# Nanobody mutations at the surface of a Bacillales carrier domain

The binder, a nanobody, covers a largely helical surface of a carrier domain-containing protein from Bacillales. That surface combines a hydrophobic patch with a charged, mostly acidic flank.

Target sequence: MEIENKLKTIFHNMGIYIDQEDYTEELELESLQFVALIIAIEKEFMVRINDDILEVKELANFKDYVKLVESLYE

Starting nanobody: QVKLQESGGGLVQPGESLTLSCAVSVRLDSRTLLGWYRQAPGKQREMVASIYLSVRRFYLDSVKGRFTVSRDNTKNTVKLQMNSLKPEDTAIYYCNAVFDSDSGLPDYWGQGTQVTVSS

Co-folded model of the target and the binder:
């Protein structure tokens, strides 16, 4: 899936390696990592994620980020 | 030039509370990552608390439940409420701001304010 591959690349550039069995593993991101990740996603996918979504959405694992990006396209 | 200025440090007894405040010289928005770091003598600087957006907060494990970070973008300030202070919280506390710019994530630091918890 194009979204998944682009997200994997973003995570890898931050030093976080994602493979298939890791999709539901909990990610513990530090504050700066989280911010950098959100910015990288917005730039890669040319979207602006609504602040309210970022406030309430549980983003605990890689699969959660895939679902987040998918939801921005409809 | 972005300038950050901390205030509110001091000498307190164990179990007491302090509120640190940091004034930022430029406009803040929700996407500015604001935070508090501390450094005790002989130790590396560590993140204590950070806030992104209005309520996305990150805390050092040892301060969770005792410290609360908050921001007021209309007053260009970030605050750290420190409750149930312990001697191990003794450190210089620094304010930090990370901005989202087209060319990266530039950050800026305050000069620090001393917090001393006596025993």
């Amino acid at each position: 899936m194009e979204i998944e591959n682009k997200l994997k690349t973003i995570f890898h550039n931050m030093g976080i390696y994602i493979d298939q069995e890791d999709y539901t593993e909990e990610l513990e991101l530090e504050s700066l990592q989280f911010v950098a990740l959100i910015i990288a996603i917005e730039k890669e996918f040319m979207v602006r994620i609504n602040d309210d979504i970022l406030e309430v959405k549980e983003l605990a694992n890689f699969k959660d980020y895939v679902k987040l990006v998918e939801s921005l396209y409809e | 030039q972005v300038k950050l200025q901390e205030s509110g440090g001091g000498l307190v007894q164990p179990g007491e509370s302090l509120t640190l405040s940091c004034a930022v010289s430029v406009r803040l928005d929700s996407r500015t990552l604001l935070g508090w770091y501390r450094q005790a003598p002989g130790k590396q600087r560590e993140m204590v608390a950070s806030i992104y957006l209005s309520v996305r907060r990150f805390y050092l494990d040892s301060v969770k439940g005792r410290f609360t970070v908050s921001r007021d973008n209309t007053k260009n300030t970030v605050k750290l409420q420190m409750n149930s202070l312990k001697p191990e919280d003794t450190a210089i506390y620094y304010c930090n701001a990370v901005f989202d710019s087209d060319s990266g994530l530039p950050d800026y630091w305050g000069q620090g304010t001393q917090v001393t918890v006596s025993s």

All structures and effects on binding come from computer modelling, not measurement. Numbering is sequential along each chain and follows no antibody scheme. Each round mutates the nanobody and compares it with the reference, the best design so far.

## 1. Position 58

Phenylalanine 58 to tryptophan alters a CDR2 residue lying against the target's Glu30, Ser31 and Phe34. Predicted affinity is higher, and this becomes the reference. Tryptophan keeps those contacts and adds a hydrogen bond to the backbone of target Leu29, probably through the ring NH that phenylalanine lacks.

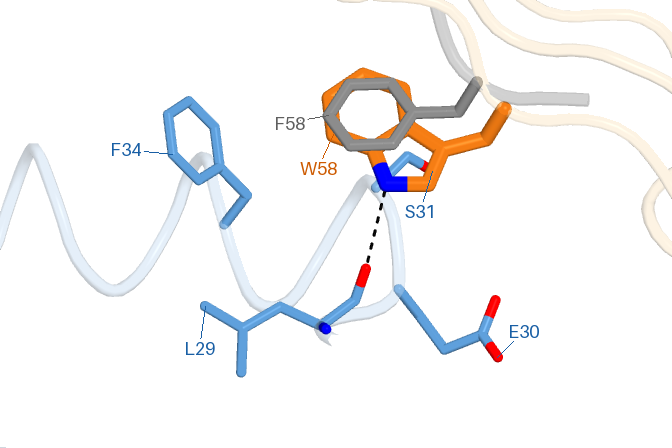
Phenylalanine 58 to tryptophan near target Leu29, Glu30, Ser31 and Phe34, with the old side chain gray, the new one orange and target residues blue. These views use one predicted model apiece and draw its polar contacts as dashes; the description keeps to bonds found in a majority of the models.

## 2. Positions 30 and 55

Serine 30 to asparagine, in CDR1, accompanies valine 55 to serine, in CDR2. Ser30 hydrogen-bonds to target Asp51, and Val55 to target Glu55 through its backbone. The pair gives higher predicted affinity and is carried forward. Asn30 only grazes Asp51, while Ser55 adds a side-chain hydrogen bond to Glu55. A hydroxyl plausibly suits this acidic neighbour, although neither mutation is tested alone.

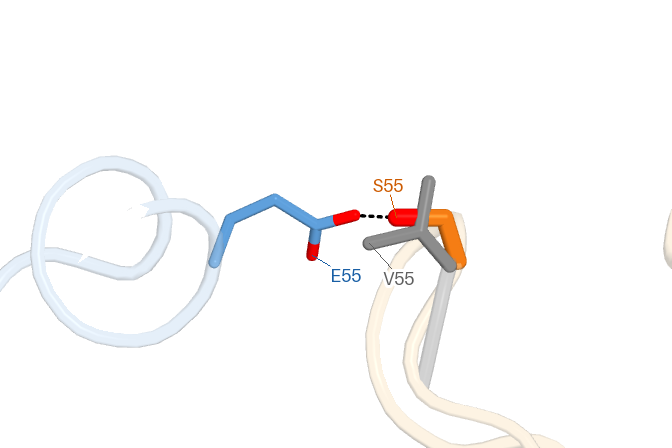
Valine 55 to serine beside target Glu55.

## 3. Positions 53, 54 and 58

The mutations are leucine 53 to glycine, serine 54 to lysine and tryptophan 58 to phenylalanine. Leu53 rests against the target's Asp51, Leu54 and Glu55, Ser54 bonds to Glu55, and Trp58 to Leu29. Predicted affinity is far lower. Glycine gives up most of leucine's packing, Lys54 moves its backbone bond to Asp51, and Phe58 loses the Leu29 bond. Salt bridges from binder Arg31 to Asp51 and binder Asp100 to target Arg48 also vanish, suggesting a widespread disturbance.

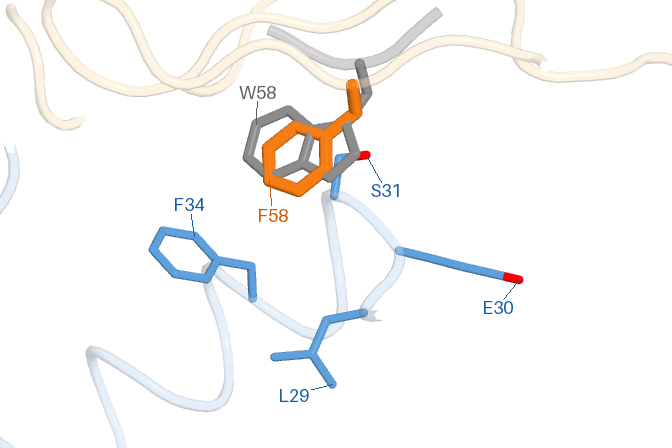
Tryptophan 58 to phenylalanine near target Leu29, Glu30, Ser31 and Phe34.

## 4. Position 54

Serine 54 to lysine, alone, replaces a residue whose backbone and side chain both hydrogen-bond to target Glu55. Predicted affinity is essentially unchanged, so the reference stays. Lysine retains the backbone bond, and binder Asp102 gains one to target Lys43. The serine hydroxyl appears dispensable, and lysine alone does not explain round 3.

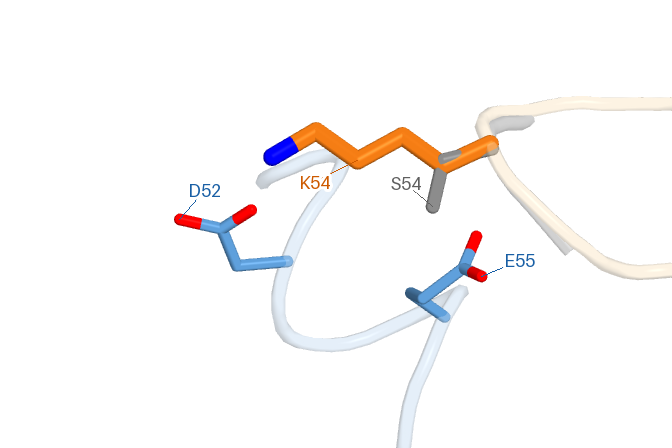
Serine 54 to lysine near target Asp52 and Glu55.

## 5. Positions 52, 53 and 58

This round combines tyrosine 52 to histidine, leucine 53 to isoleucine and tryptophan 58 to phenylalanine. Tyr52 covers the target's Phe34 and Val35, Leu53 meets its Asp51, Leu54 and Glu55, and Trp58 spans Leu29 to Phe34. The variant has far lower predicted affinity. It cannot be placed reliably on the target, so contacts offer no explanation, though shrinking both aromatic residues may contribute.

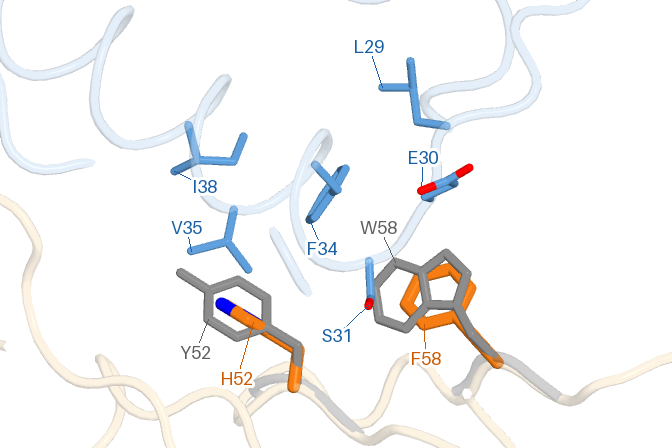
Tryptophan 58 to phenylalanine and tyrosine 52 to histidine, overlaid on the reference pose near target Leu29, Phe34 and Val35.

## 6. Positions 30 and 31

CDR1 receives asparagine 30 to alanine and arginine 31 to tryptophan. Asn30 grazes target Asp51, whereas Arg31 forms salt bridges with the target's Glu42 and Asp51, bonds to its Ile49 backbone and lies against its Arg48. Predicted affinity is much lower. Ala30 remains peripheral, Trp31 keeps only the Arg48 contact, and binder Ser55 loses its backbone bond to Glu55. Removing the positive charge between the acids is the likely cost.

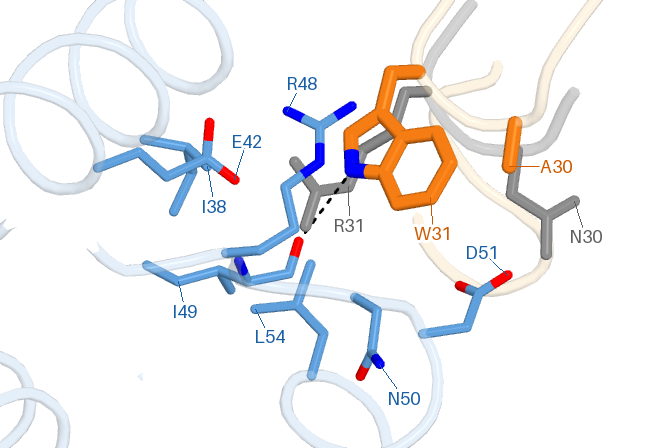
Arginine 31 to tryptophan and asparagine 30 to alanine near target Glu42, Arg48, Ile49 and Asp51.

## 7. Positions 33, 54 and 100

Leucine 33 to phenylalanine joins serine 54 to glutamine and aspartate 100 to tyrosine. Leu33, in CDR1, contacts the target's Ser31, Leu32 and Val35, and Ser54 bonds to its Glu55. Asp100, in CDR3, touches target Ile39 and pairs with Arg48, close to the like-charged Glu42. Predicted affinity is lower. Phe33 keeps leucine's partners, Gln54 only the backbone bond, and Tyr100 only Ile39. The larger rings may fit poorly, but the causes cannot be separated.

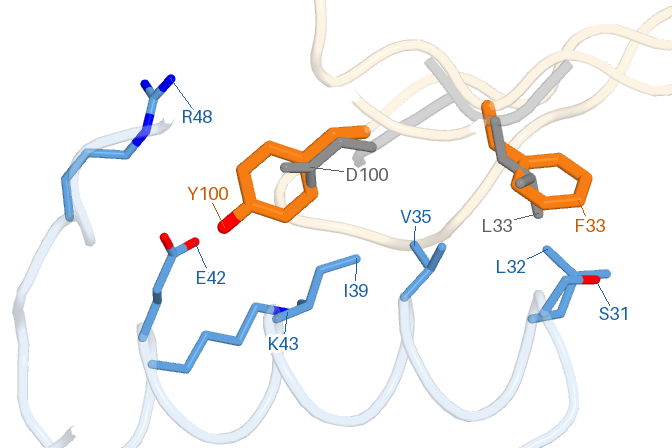
Leucine 33 to phenylalanine and aspartate 100 to tyrosine near target Leu32, Val35, Ile39 and Arg48.

## 8. Position 33

Leucine 33 to proline changes the side chain seated against the target's Ser31, Leu32 and Val35. The result is lower predicted affinity. Proline reaches only Val35, and binder Asp100 loses its contacts with target Ile39 and Arg48. The compact ring seems too short to fill leucine's place.

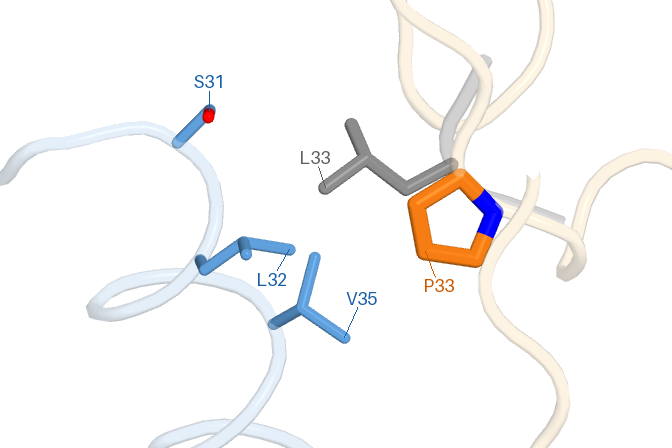
Leucine 33 to proline near target Ser31, Leu32 and Val35.

## 9. Position 33

Leucine 33 to isoleucine puts an isomer at the same site by target Ser31, Leu32 and Val35. Predicted affinity is far lower. Isoleucine, which branches nearer the backbone, also retains only Val35. Shape appears to matter beyond hydrophobicity, although the contacts do not explain why it fares worse than proline.

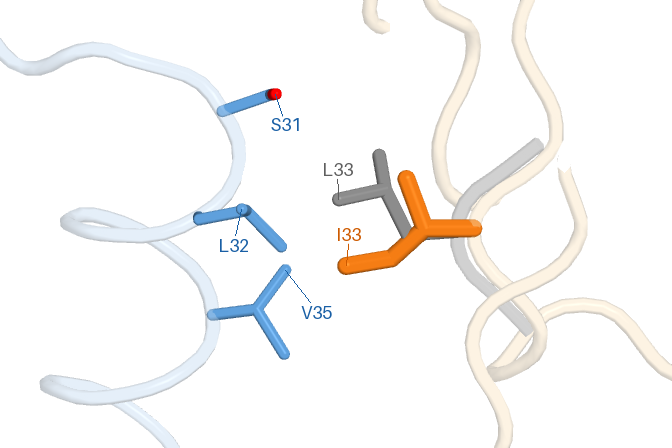
Leucine 33 to isoleucine near target Ser31, Leu32 and Val35.

## 10. Positions 31 and 50

Arginine 31 to threonine is paired with serine 50 to arginine, in CDR2. Arg31 bridges the target's Glu42 and Asp51, while Ser50 lightly contacts its Ser31. Predicted affinity is much lower, and no dependable binding pose emerges. Threonine cannot make the salt bridges, and arginine may crowd position 50, but both explanations are tentative.

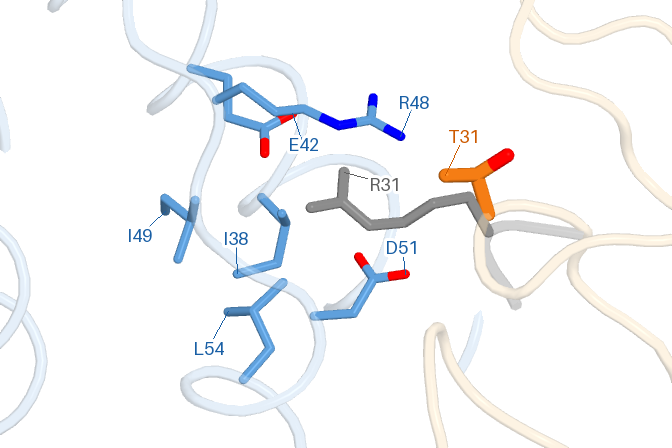
Arginine 31 to threonine, overlaid on the reference pose near target Glu42, Arg48, Ile49 and Asp51.

## 11. Positions 33 and 56

Leucine 33 to histidine comes with arginine 56 to tyrosine. Leu33 meets the target's Ser31, Leu32 and Val35; Arg56, in CDR2, lies along its Phe34 and bonds to its Leu54 and Lys57 backbones. Together they leave predicted affinity far lower. His33 keeps leucine's partners, now hydrogen-bonding to Ser31, but Tyr56 loses the Lys57 bond. Binder Trp58 also parts from Leu29, Glu30 and Phe34, which suggests a disturbed CDR2 fit.

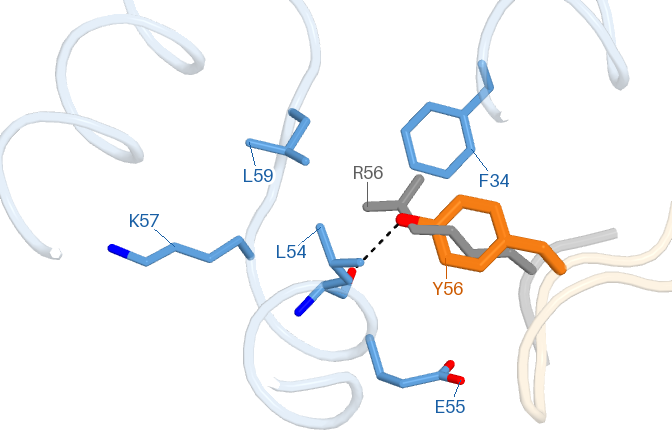
Arginine 56 to tyrosine near target Phe34, Leu54 and Lys57.

## 12. Positions 56 and 105

The mutations are arginine 56 to asparagine and leucine 105 to phenylalanine. Arg56 engages the target's Phe34, Leu54 and Lys57, and Leu105, in CDR3, its Ala36 and Ile39. Predicted affinity is lower. Phe105 adds contact with Val35, but Asn56 only brushes the surface, probably lacking arginine's reach. Binder Ser55 also loses its backbone bond to Glu55, and Asp100 its salt bridge to Arg48.

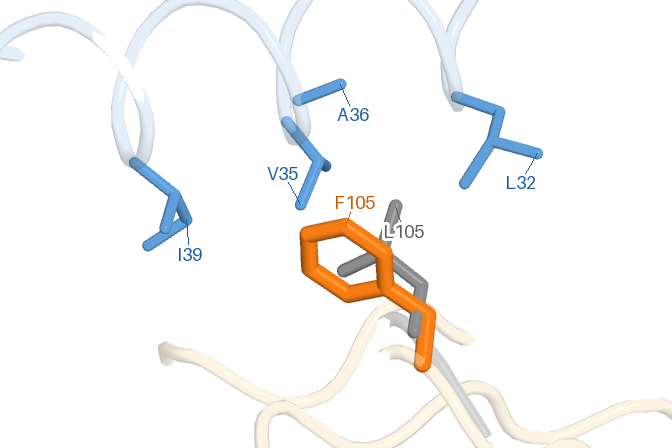
Leucine 105 to phenylalanine near target Val35, Ala36 and Ile39.

## 13. Positions 31, 52 and 105

Arginine 31 to asparagine, tyrosine 52 to valine and leucine 105 to phenylalanine span all three CDRs. The old residues respectively engage the target's Glu42 and Asp51, Phe34 and Val35, and Ala36 and Ile39. Far lower affinity is predicted. The pose is too uncertain to interpret, though losing both a charge and an aromatic ring is a plausible cause.

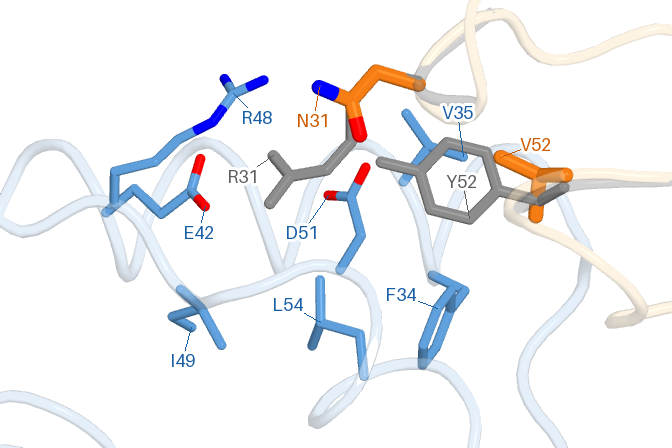
Arginine 31 to asparagine and tyrosine 52 to valine, overlaid on the reference pose near target Phe34, Val35, Glu42 and Asp51.

## 14. Positions 32, 54 and 100

This round combines threonine 32 to valine, serine 54 to lysine and aspartate 100 to proline. Thr32, in CDR1, has no persistent target contact, Ser54 bonds to target Glu55, and Asp100 sits by the target's Ile39, Glu42 and Arg48. Predicted affinity is higher, and all three mutations enter the reference.

Val32 still has no steady partner, and Lys54 keeps the backbone bond. Pro100 contacts Val35 and Ile39, while binder Leu105 leaves Ile39. Added hydrophobic contact and relief from repulsion by Glu42 may outweigh the lost Arg48 salt bridge. Lys54 alone made little difference, but the effects of Val32 and Pro100 cannot be separated.

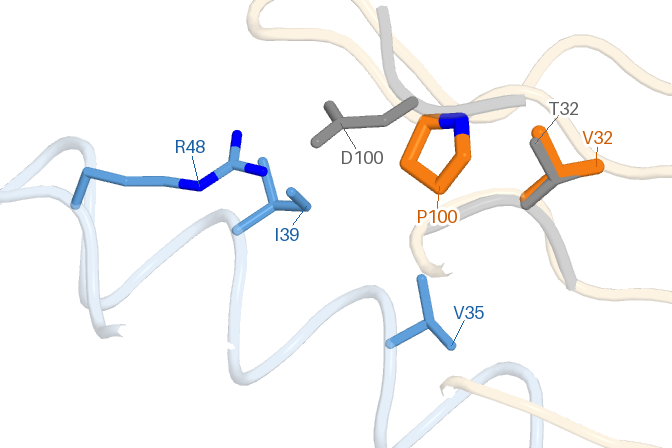
Aspartate 100 to proline and threonine 32 to valine, with target Val35, Ile39 and Arg48.

## 15. Positions 33, 53 and 54

Leucine 33 to asparagine accompanies leucine 53 to arginine and lysine 54 to alanine. Leu33 contacts the target's Ser31, Leu32 and Val35, Leu53 its Asp51, Leu54 and Glu55, and Lys54 its Glu55. Predicted affinity is far lower. The pose shifts, with Asn33 keeping only Val35 and Ala54 moving to Asp51. Arg53 bonds to Glu42, Asp51 and Ile49, while binder Arg31 loses Arg48, Ile49 and Asp51, so the arginines apparently compete for one site.

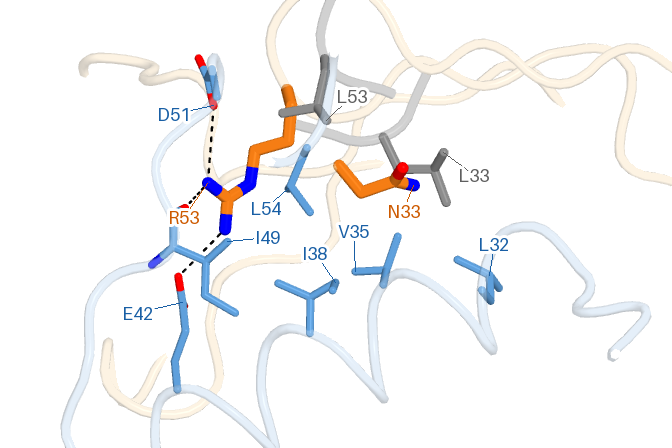
Leucine 53 to arginine and leucine 33 to asparagine near target Val35, Glu42, Ile49 and Asp51.

## 16. Positions 52, 53 and 101

The mutations are tyrosine 52 to arginine, leucine 53 to threonine and serine 101 to asparagine. Tyr52 covers the target's Phe34 and Val35, Leu53 spans its Asp51, Leu54 and Glu55, and Ser101, in CDR3, grazes its Ile39. Predicted affinity is much lower. Arg52 keeps Phe34 but trades Val35 for an Asp51 salt bridge, Thr53 holds only Glu55, and Asn101 stays marginal. Binder Arg31 loses Asp51 and Ile49, and Lys54 its Glu55 bond, so new polar contacts seem to displace existing ones.

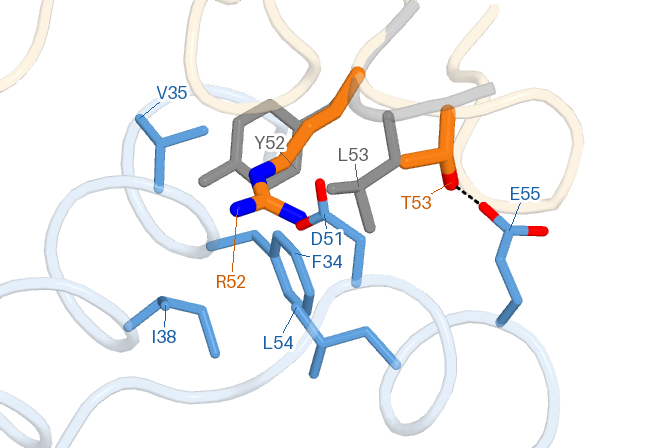
Tyrosine 52 to arginine and leucine 53 to threonine near target Phe34, Val35, Asp51 and Glu55.

## 17. Position 52

Tyrosine 52 to tryptophan enlarges the ring over the target's Phe34 and Val35. Predicted affinity stays about level, and tyrosine is retained. Tryptophan additionally reaches target Ile38 and Leu54, and binder Ser50 hydrogen-bonds to target Ser31. Either large aromatic seems to suit the patch, but why the added contacts bring no gain is unclear.

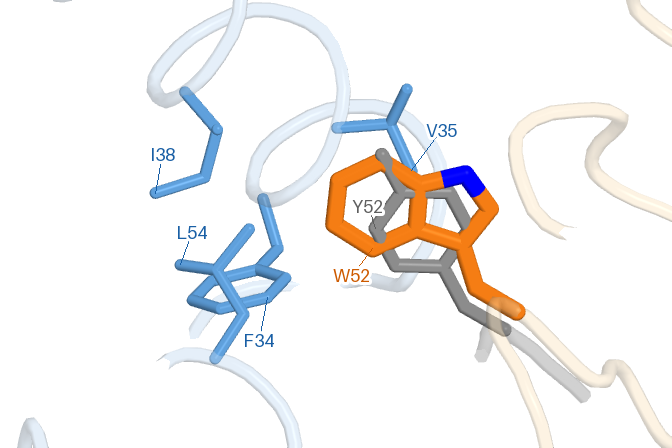
Tyrosine 52 to tryptophan near target Phe34, Val35, Ile38 and Leu54.

## 18. Position 101

Serine 101 to threonine adds a methyl group to a residue that skims target Ile39. There is no clear change in predicted affinity, and the reference stands. Threonine is just as peripheral, which probably explains the tolerance.

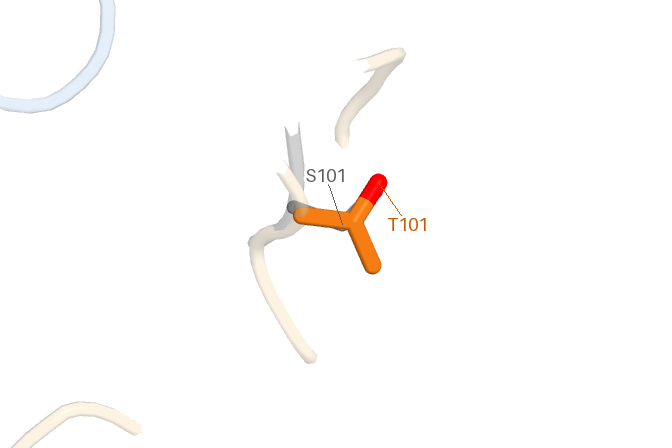
Serine 101 to threonine, with no target residue close enough to draw.

## 19. Positions 30, 33 and 50

Asparagine 30 to alanine joins leucine 33 to methionine and serine 50 to methionine. Asn30 and Ser50 lightly touch the target's Asp51 and Ser31 respectively, and Leu33 meets its Ser31, Leu32 and Val35. Predicted affinity is far lower. Ala30 stays marginal, Met33 keeps leucine's partners and Met50 presses against Ser31. In CDR3, however, Val98 loses target Leu32, and Pro100 loses Val35 and Ile39, perhaps because the methionines crowd the interface. Binder Asp29 also approaches the like-charged Asp51.

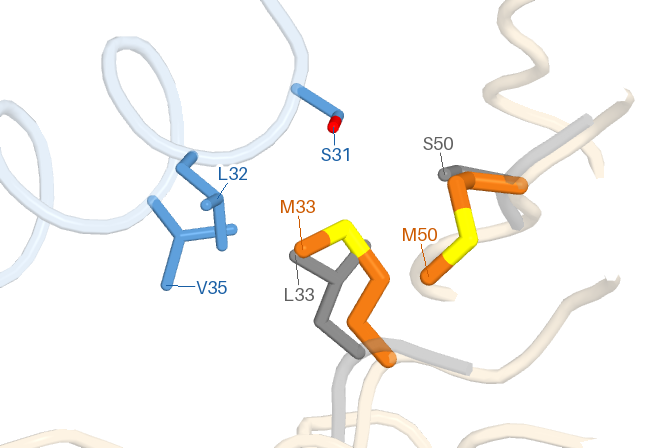
Leucine 33 to methionine and serine 50 to methionine near target Ser31, Leu32 and Val35.

## The best design

The round 14 design is the best overall, with far higher predicted affinity than the start and a confidently modelled interface. It carries Asn30, Val32, Lys54, Ser55, Trp58 and Pro100.

Final nanobody: QVKLQESGGGLVQPGESLTLSCAVSVRLDNRVLLGWYRQAPGKQREMVASIYLKSRRWYLDSVKGRFTVSRDNTKNTVKLQMNSLKPEDTAIYYCNAVFPSDSGLPDYWGQGTQVTVSS

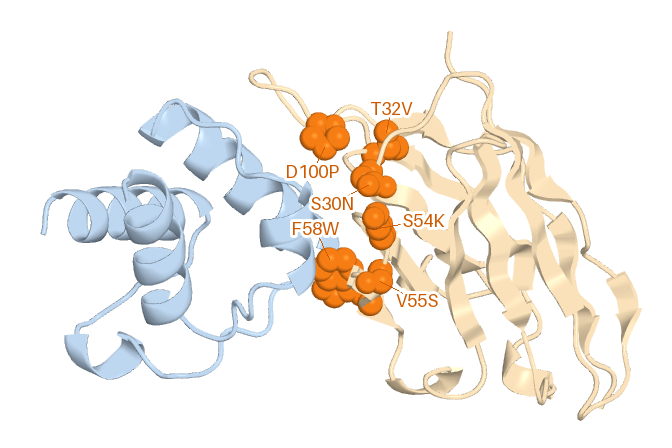
The final complex, with the target pale blue, the binder pale orange and side chains that differ from the start as orange spheres.

## What the target wants from a binder

On the target's hydrophobic patch, the predictions favor leucine at binder position 33, tyrosine or tryptophan at 52, and tryptophan at 58, which also bonds to the target's Leu29 backbone. Binder Val98, Pro100 and Leu105 extend this cover across target Leu32, Val35, Ala36 and Ile39.

On the charged flank, they favor binder Arg31 between target Glu42 and Asp51, with Leu53 nearby and Arg56 reaching the target's Leu54 and Lys57 backbones. Target Glu55 accepts backbone bonds from binder positions 54 and 55, plus a serine hydroxyl at 55. Most of these preferences come from combined mutations and are less certain than those at 33 and 58.

Position 54 tolerates serine or lysine, and 101 serine or threonine. The predictions argue against reshaping Leu33, removing Arg31 or Arg56, placing bulk at 50, or adding arginines at 52 or 53 that compete with Arg31 for the target's acids.